# Antibody Fv design against the PhiH1 repressor-like protein

The target was the PhiH1 repressor-like protein from Halobacteria.

Target sequence: MMLLQLPTDRLILEELQDGRNLGANIADEIDRHKKTATKRLNQLEDYGLVRNIGRGVYEITPRGEIALAHIDEYDRESDQLEALIESEIESTE

Starting Fv, numbered sequentially along each chain: VH: QVQLVQSGSEVKKPGASVKVSCKASGYKFTHGKLSWVRQAPGQGLEWMGWIRPLLGKAKYGNNLQGRVTVTTDTSTATAYMEVRSLTSDDTAVYYCARLGAGNPRYPRNVWGQGTLVTVSS VL: DVVMTQSPLSLPVTLGQPASISCRSSQSLLHGNGNTYLNWFQQRPGQSPRRLIYKISNRDSGVPDRFSGSGSGTTFTLKISRVEAEDVGIYYCMQSLNGLVTFGQGTKVEIK

All structures and binding effects here came from computation rather than measurement.

## Step 1: VH L55E, VL G32K

With VH L55E and VL G32K, the Fv was predicted to bind far worse than the template (the best design so far, here the starting Fv). VH L55 in CDR-H2 had rested against target I30, and VL G32 in CDR-L1 had grazed target R20. The variant could not be placed reliably. Putting a charge against isoleucine may have hurt, but neither replacement was tested alone.

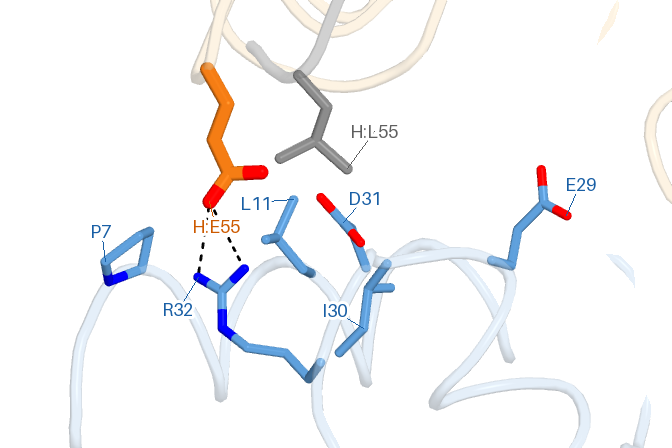
VH L55E near target L11, E29 and I30, with the old side chain gray, the new one orange and target residues blue. Each close-up shows one of several predicted models, with close polar atoms joined by dashes; the text counts only contacts that most of the models share.

## Step 2: VH L54P

The predicted interface for VH L54P was far worse than the template's. This CDR-H2 leucine had covered target P7 and L11, and no dependable binding mode emerged with proline, which may have distorted the loop.

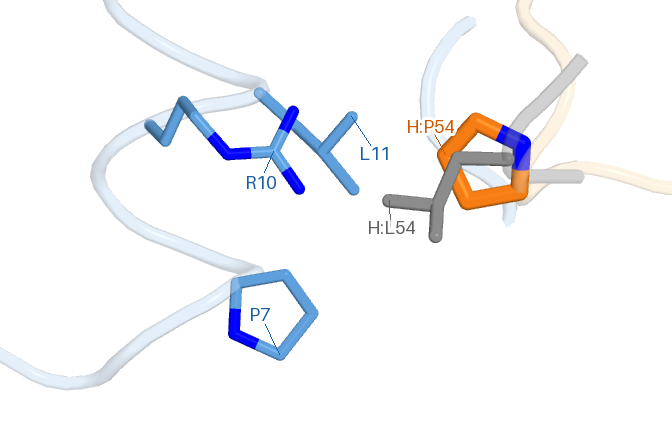
VH L54P beside target P7, R10 and L11.

## Step 3: VH L54E

The computed outcome for VH L54E was a gain, and it became the template. Glutamate exchanged leucine's contacts with target P7 and L11 for a salt bridge to target R10, suggesting that charge pairing suited this spot better. The Fv shifted, bringing CDR-H3 onto target L68 while VH R105 lost its bridge to target E88.

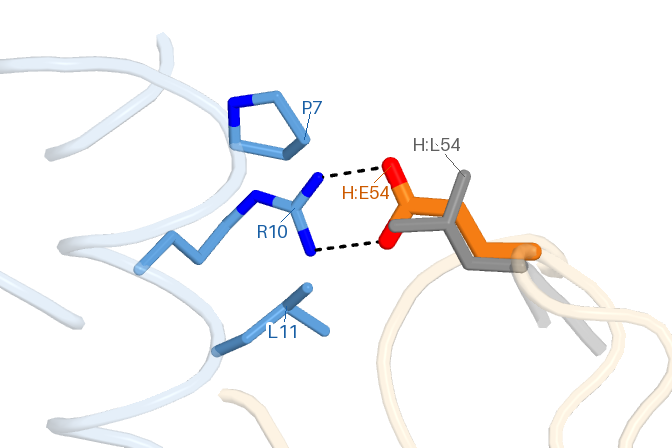
VH L54E beside target P7, R10 and L11.

## Step 4: VH G102K, VH N103L, VL G32R

The variant with VH G102K, VH N103L and VL G32R was expected to bind far worse. In CDR-H3, VH N103 had hydrogen-bonded to the backbone of target L68, while both glycines had only brushed the target. Long, charged side chains may not have fitted there, but the resulting model was too uncertain to tell.

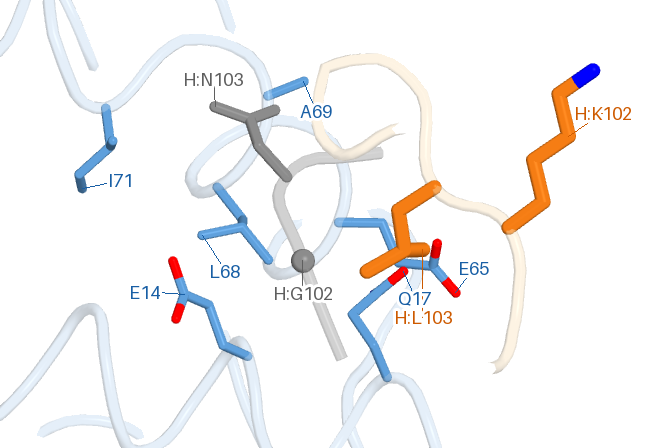
VH G102K and N103L overlaid on the earlier pose, near target Q17, L68 and A69.

## Step 5: VH K33Y, A101N, N103F

The modelled interface for VH K33Y, A101N and N103F was much poorer than the template's. VH K33 in CDR-H1 had paired with target E15 and E29, while VH A101 and N103 had hydrogen-bonded to target D18 and L68, respectively. No trustworthy pose remained. Losing the lysine's charge was a plausible but unisolated cause.

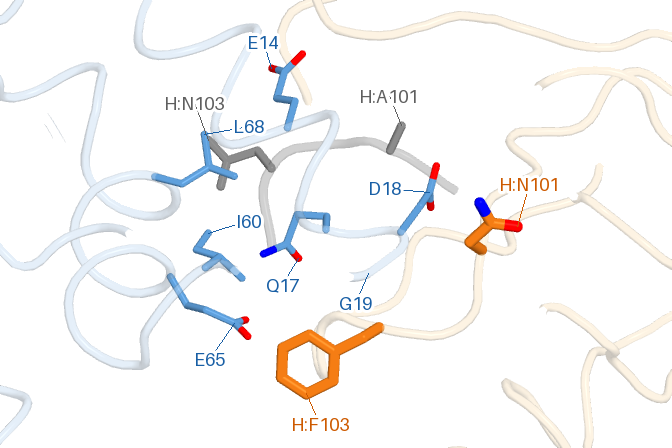
VH A101N and N103F overlaid on the earlier pose, near target Q17, D18 and E65.

## Step 6: VL H31D

VL H31D brought a predicted gain and was carried forward. The CDR-L1 histidine had hydrogen-bonded to target N25, whereas aspartate held no lasting contact. Elsewhere, VL K55 gained a salt bridge to target E65 and VH K33 lost one to target E29. These contacts did not clearly explain the improvement.

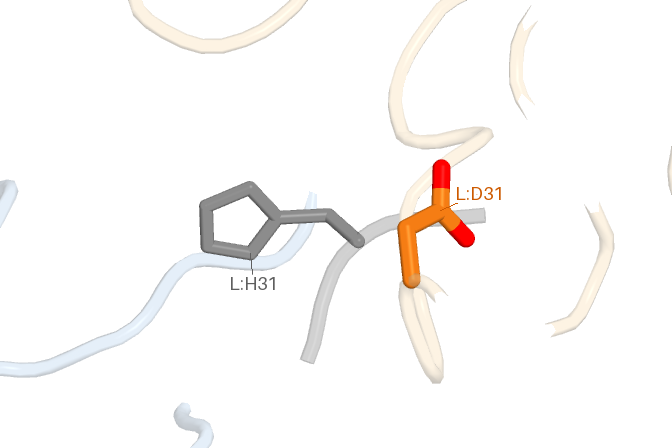
VL H31D, with the old binder overlaid on the new pose and no target residue close enough to draw.

## Step 7: VH P104I

The VH P104I variant was predicted to bind worse. Proline had nestled against target L68 and A69, but isoleucine found no stable partner. The ring may have held CDR-H3 in a shape that matched this helix.

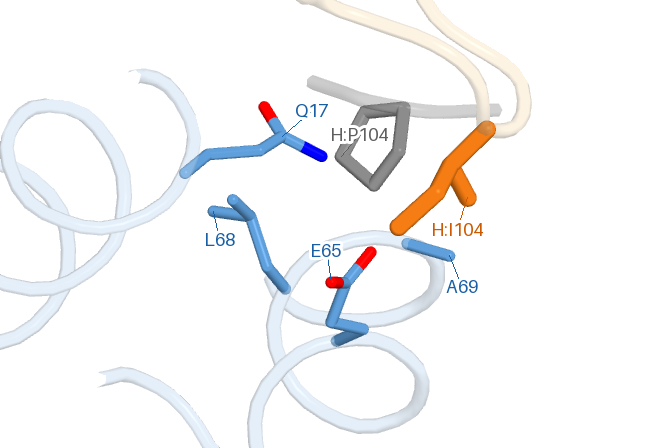
VH P104I near target Q17, L68 and A69.

## Step 8: VH A101P, N103F

The computed interface for VH A101P and N103F roughly equalled the template's, so neither was kept. Proline replaced a backbone hydrogen bond to target D18 with packing against target Q17 and D18. Phenylalanine gave up the bond to target L68 and leaned on target E65. The added packing may have offset the lost bonds.

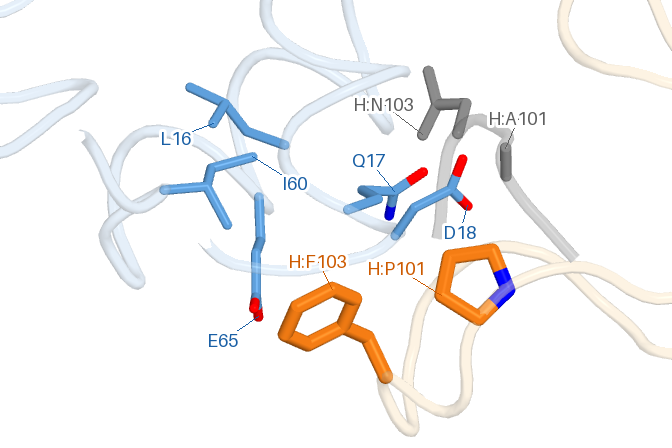
VH A101P and N103F near target Q17, D18 and E65, with the old binder overlaid on the new pose.

## Step 9: VH A101N, VL N33Y, VL N98Q

The predicted result for VH A101N, VL N33Y and VL N98Q was a gain, and all three entered the template. VH N101 hydrogen-bonded to target D18 and the backbone of target E14. VL position 33, previously just skimming target I53, now spread a tyrosine over target R20, N21, L22 and V57 and hydrogen-bonded to target R20 and N25. VL Q98 lost the asparagine's bond to target N25. The first two replacements looked helpful, though none was isolated.

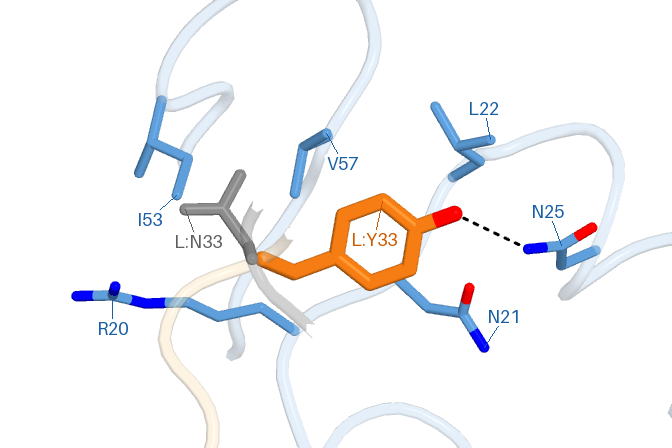
VL N33Y among target R20, N21, L22, N25 and V57.

## Step 10: VH G32N, L55Y

With VH G32N and L55Y, modelled binding was far worse. The backbone of VH G32 in CDR-H1 had hydrogen-bonded to target E14, and VH L55 had touched target I30. The variant found no convincing placement, perhaps because one or both larger side chains crowded the interface.

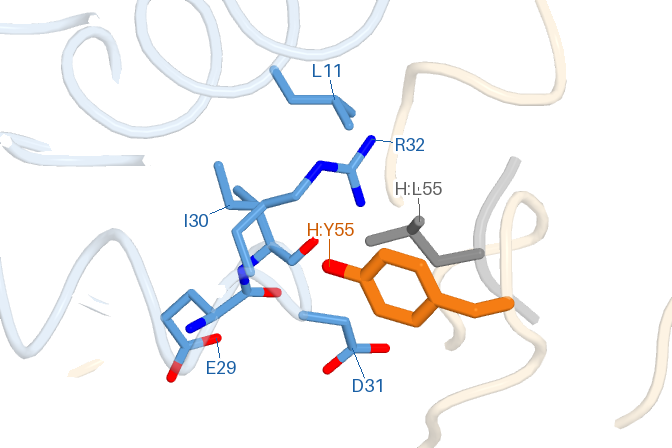
VH L55Y overlaid on the earlier pose, near target L11, E29 and I30.

## Step 11: VH P104I, VL Y33Q

The predicted interface for VH P104I and VL Y33Q was worse than the template's. Neither new residue kept a steady contact, so the proline's packing against target L68 and A69 and the tyrosine's network around target R20 disappeared as the Fv moved. VH P104I had already hurt alone, leaving glutamine's share unclear.

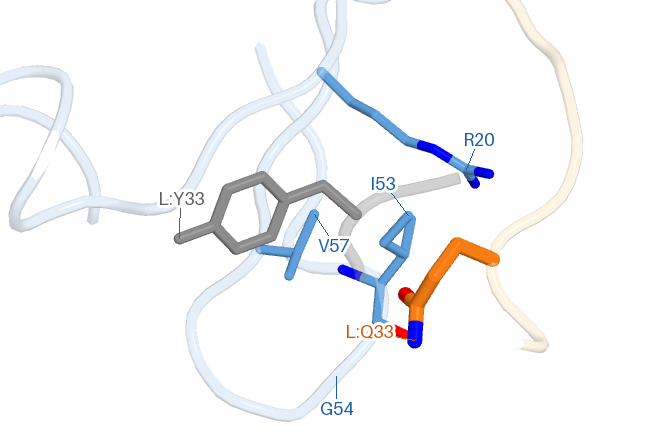
VL Y33Q near target R20, I53 and V57, with the old binder overlaid on the new pose.

## Step 12: VL Y33L

The computed outcome for VL Y33L was a wash, and tyrosine stayed. Leucine retained the backbone bond to target R20 and packing against target R20, N21 and V57, but lost target L22 and N25. The aromatic ring and hydroxyl therefore seemed dispensable.

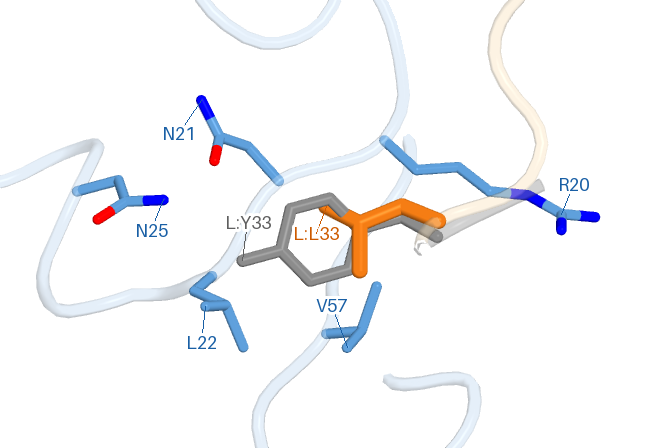
VL Y33L beside target R20, N21 and V57.

## Step 13: VL G32S, I56L

The VL G32S and I56L variant was predicted to bind better and became the template. Where glycine had lacked a steady partner, serine hydrogen-bonded to target E59, on a strand, through both backbone and hydroxyl. VL position 56 in CDR-L2 made no lasting contact before or after, so serine was the likelier, though unproven, contributor. The Fv also repositioned: VH K33 and W50 engaged target E29, while VH G32 released target E14.

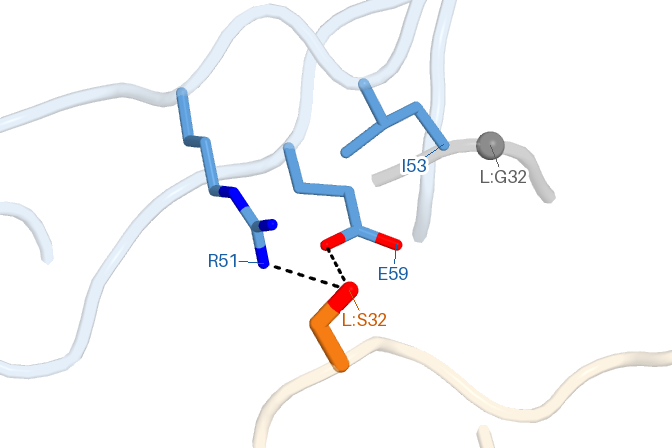
VL G32S near target R51, I53 and E59, with the old binder overlaid on the new pose.

## Step 14: VH R105H, VL L30W

The modelled interface for VH R105H and VL L30W fell below the template's. The CDR-H3 arginine had formed a salt bridge with target E73 and a hydrogen bond to the backbone of target A69. Histidine, shorter and mostly neutral, kept neither. That probably explained the loss, since VL position 30 merely grazed target R20 either way.

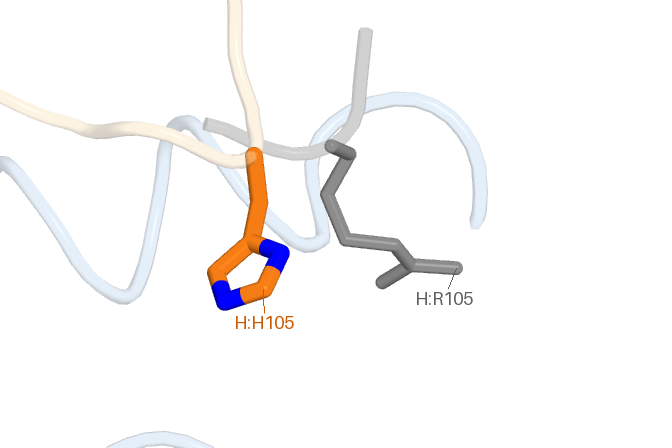
VH R105H, with the old binder overlaid on the new pose and no target residue within drawing range.

## Step 15: VH R52Y, VH E54L, VL Y37W

VH R52Y, VH E54L and VL Y37W together gave a large predicted loss. VH Y52 offered hydrogen bonds to target E14 and E15 where arginine had made salt bridges. VH L54 returned to target P7 and L11, surrendering the bridge to target R10. VL W37 kept target D18 but lost target Q17 and G19. Weaker charge pairing in CDR-H2 was a likely factor, consistent with step 3.

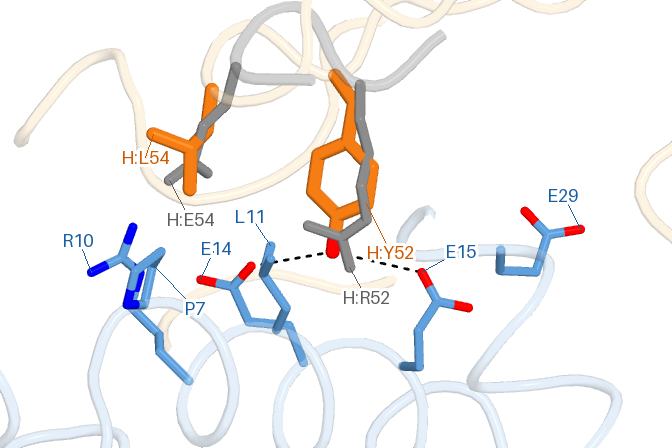
VH R52Y and E54L near target R10, L11, E14 and E15.

## Step 16: VH N103D, VL L97F

With VH N103D and VL L97F, expected binding was about the same, and the template stood. VH position 103 traded packing against target L68 for a hydrogen bond from its backbone to target E65. In CDR-L3, phenylalanine covered target G19 and R20 just as leucine had, suggesting room for either.

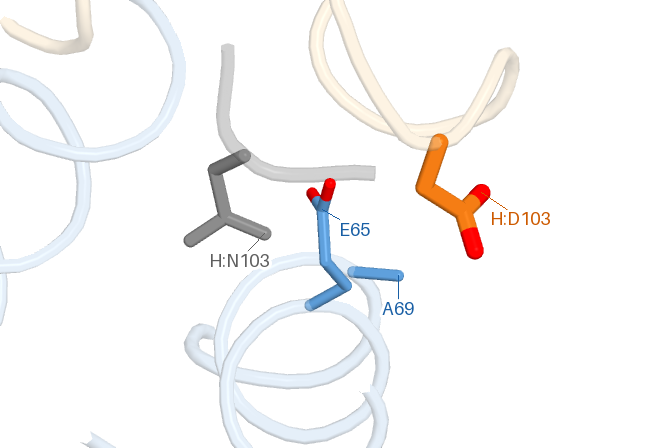
VH N103D near target E65 and A69, with the old binder overlaid on the new pose.

## Step 17: VH N101P, VL L30I, VL S96N

The predicted interface for VH N101P, VL L30I and VL S96N was far worse than the template's. VH N101 had hydrogen-bonded to target Q17 and D18, whereas proline only rested against target E14. The VL positions lost marginal contacts with target R20 and D18. Proline cannot donate hydrogen bonds, and although tolerated in place of alanine in step 8, it may have cost more here by removing asparagine's network.

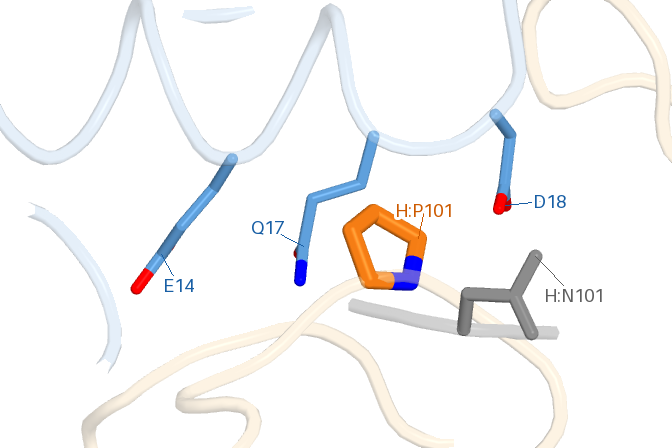
VH N101P near target E14, Q17 and D18, with the old binder overlaid on the new pose.

## What this target wants

The best design came from step 13 and was predicted to bind far better than the start. It carried VH L54E and A101N, plus VL H31D, G32S, N33Y, I56L and N98Q.

Final sequence: VH: QVQLVQSGSEVKKPGASVKVSCKASGYKFTHGKLSWVRQAPGQGLEWMGWIRPELGKAKYGNNLQGRVTVTTDTSTATAYMEVRSLTSDDTAVYYCARLGNGNPRYPRNVWGQGTLVTVSS VL: DVVMTQSPLSLPVTLGQPASISCRSSQSLLDSYGNTYLNWFQQRPGQSPRRLIYKLSNRDSGVPDRFSGSGSGTTFTLKISRVEAEDVGIYYCMQSLQGLVTFGQGTKVEIK

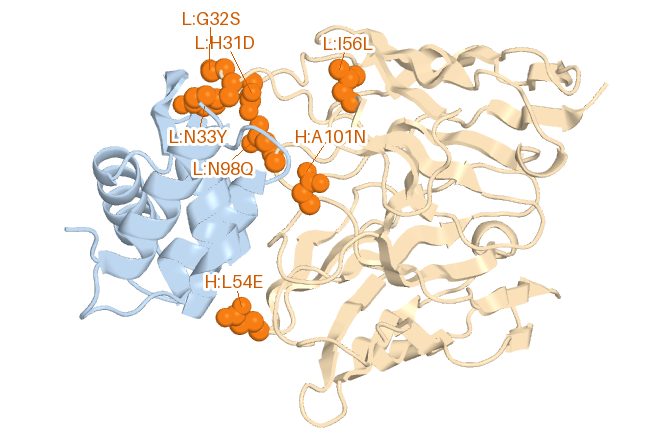
The final complex, with the target pale blue, the binder pale orange and side chains that differ from the start as orange spheres.

The predictions favored matched charges on VH: K33, R52, K57 and K59 facing the acidic patch of target E14, E15, D28 and E29, glutamate at VH 54 for target R10, and arginine at VH 105 for target E73. They also favored leucine at VH 55 against target L11 and I30, asparagine at VH 101 for target Q17 and D18, and proline at VH 104 against target A69.

On VL, they preferred aspartate over histidine at 31, a small polar residue at 32 for target E59, and tyrosine or leucine at 33, although that tyrosine ended up against target T61 and P62. VH 103 and VL 97 tolerated some variation.

The clearest things to avoid were proline at VH 54 and isoleucine at VH 104. Combined replacements also argued, less directly, against removing VH's paired positive charges, putting glutamate or tyrosine at VH 55, swapping VH N101 for proline, or placing long basic side chains at VL 32.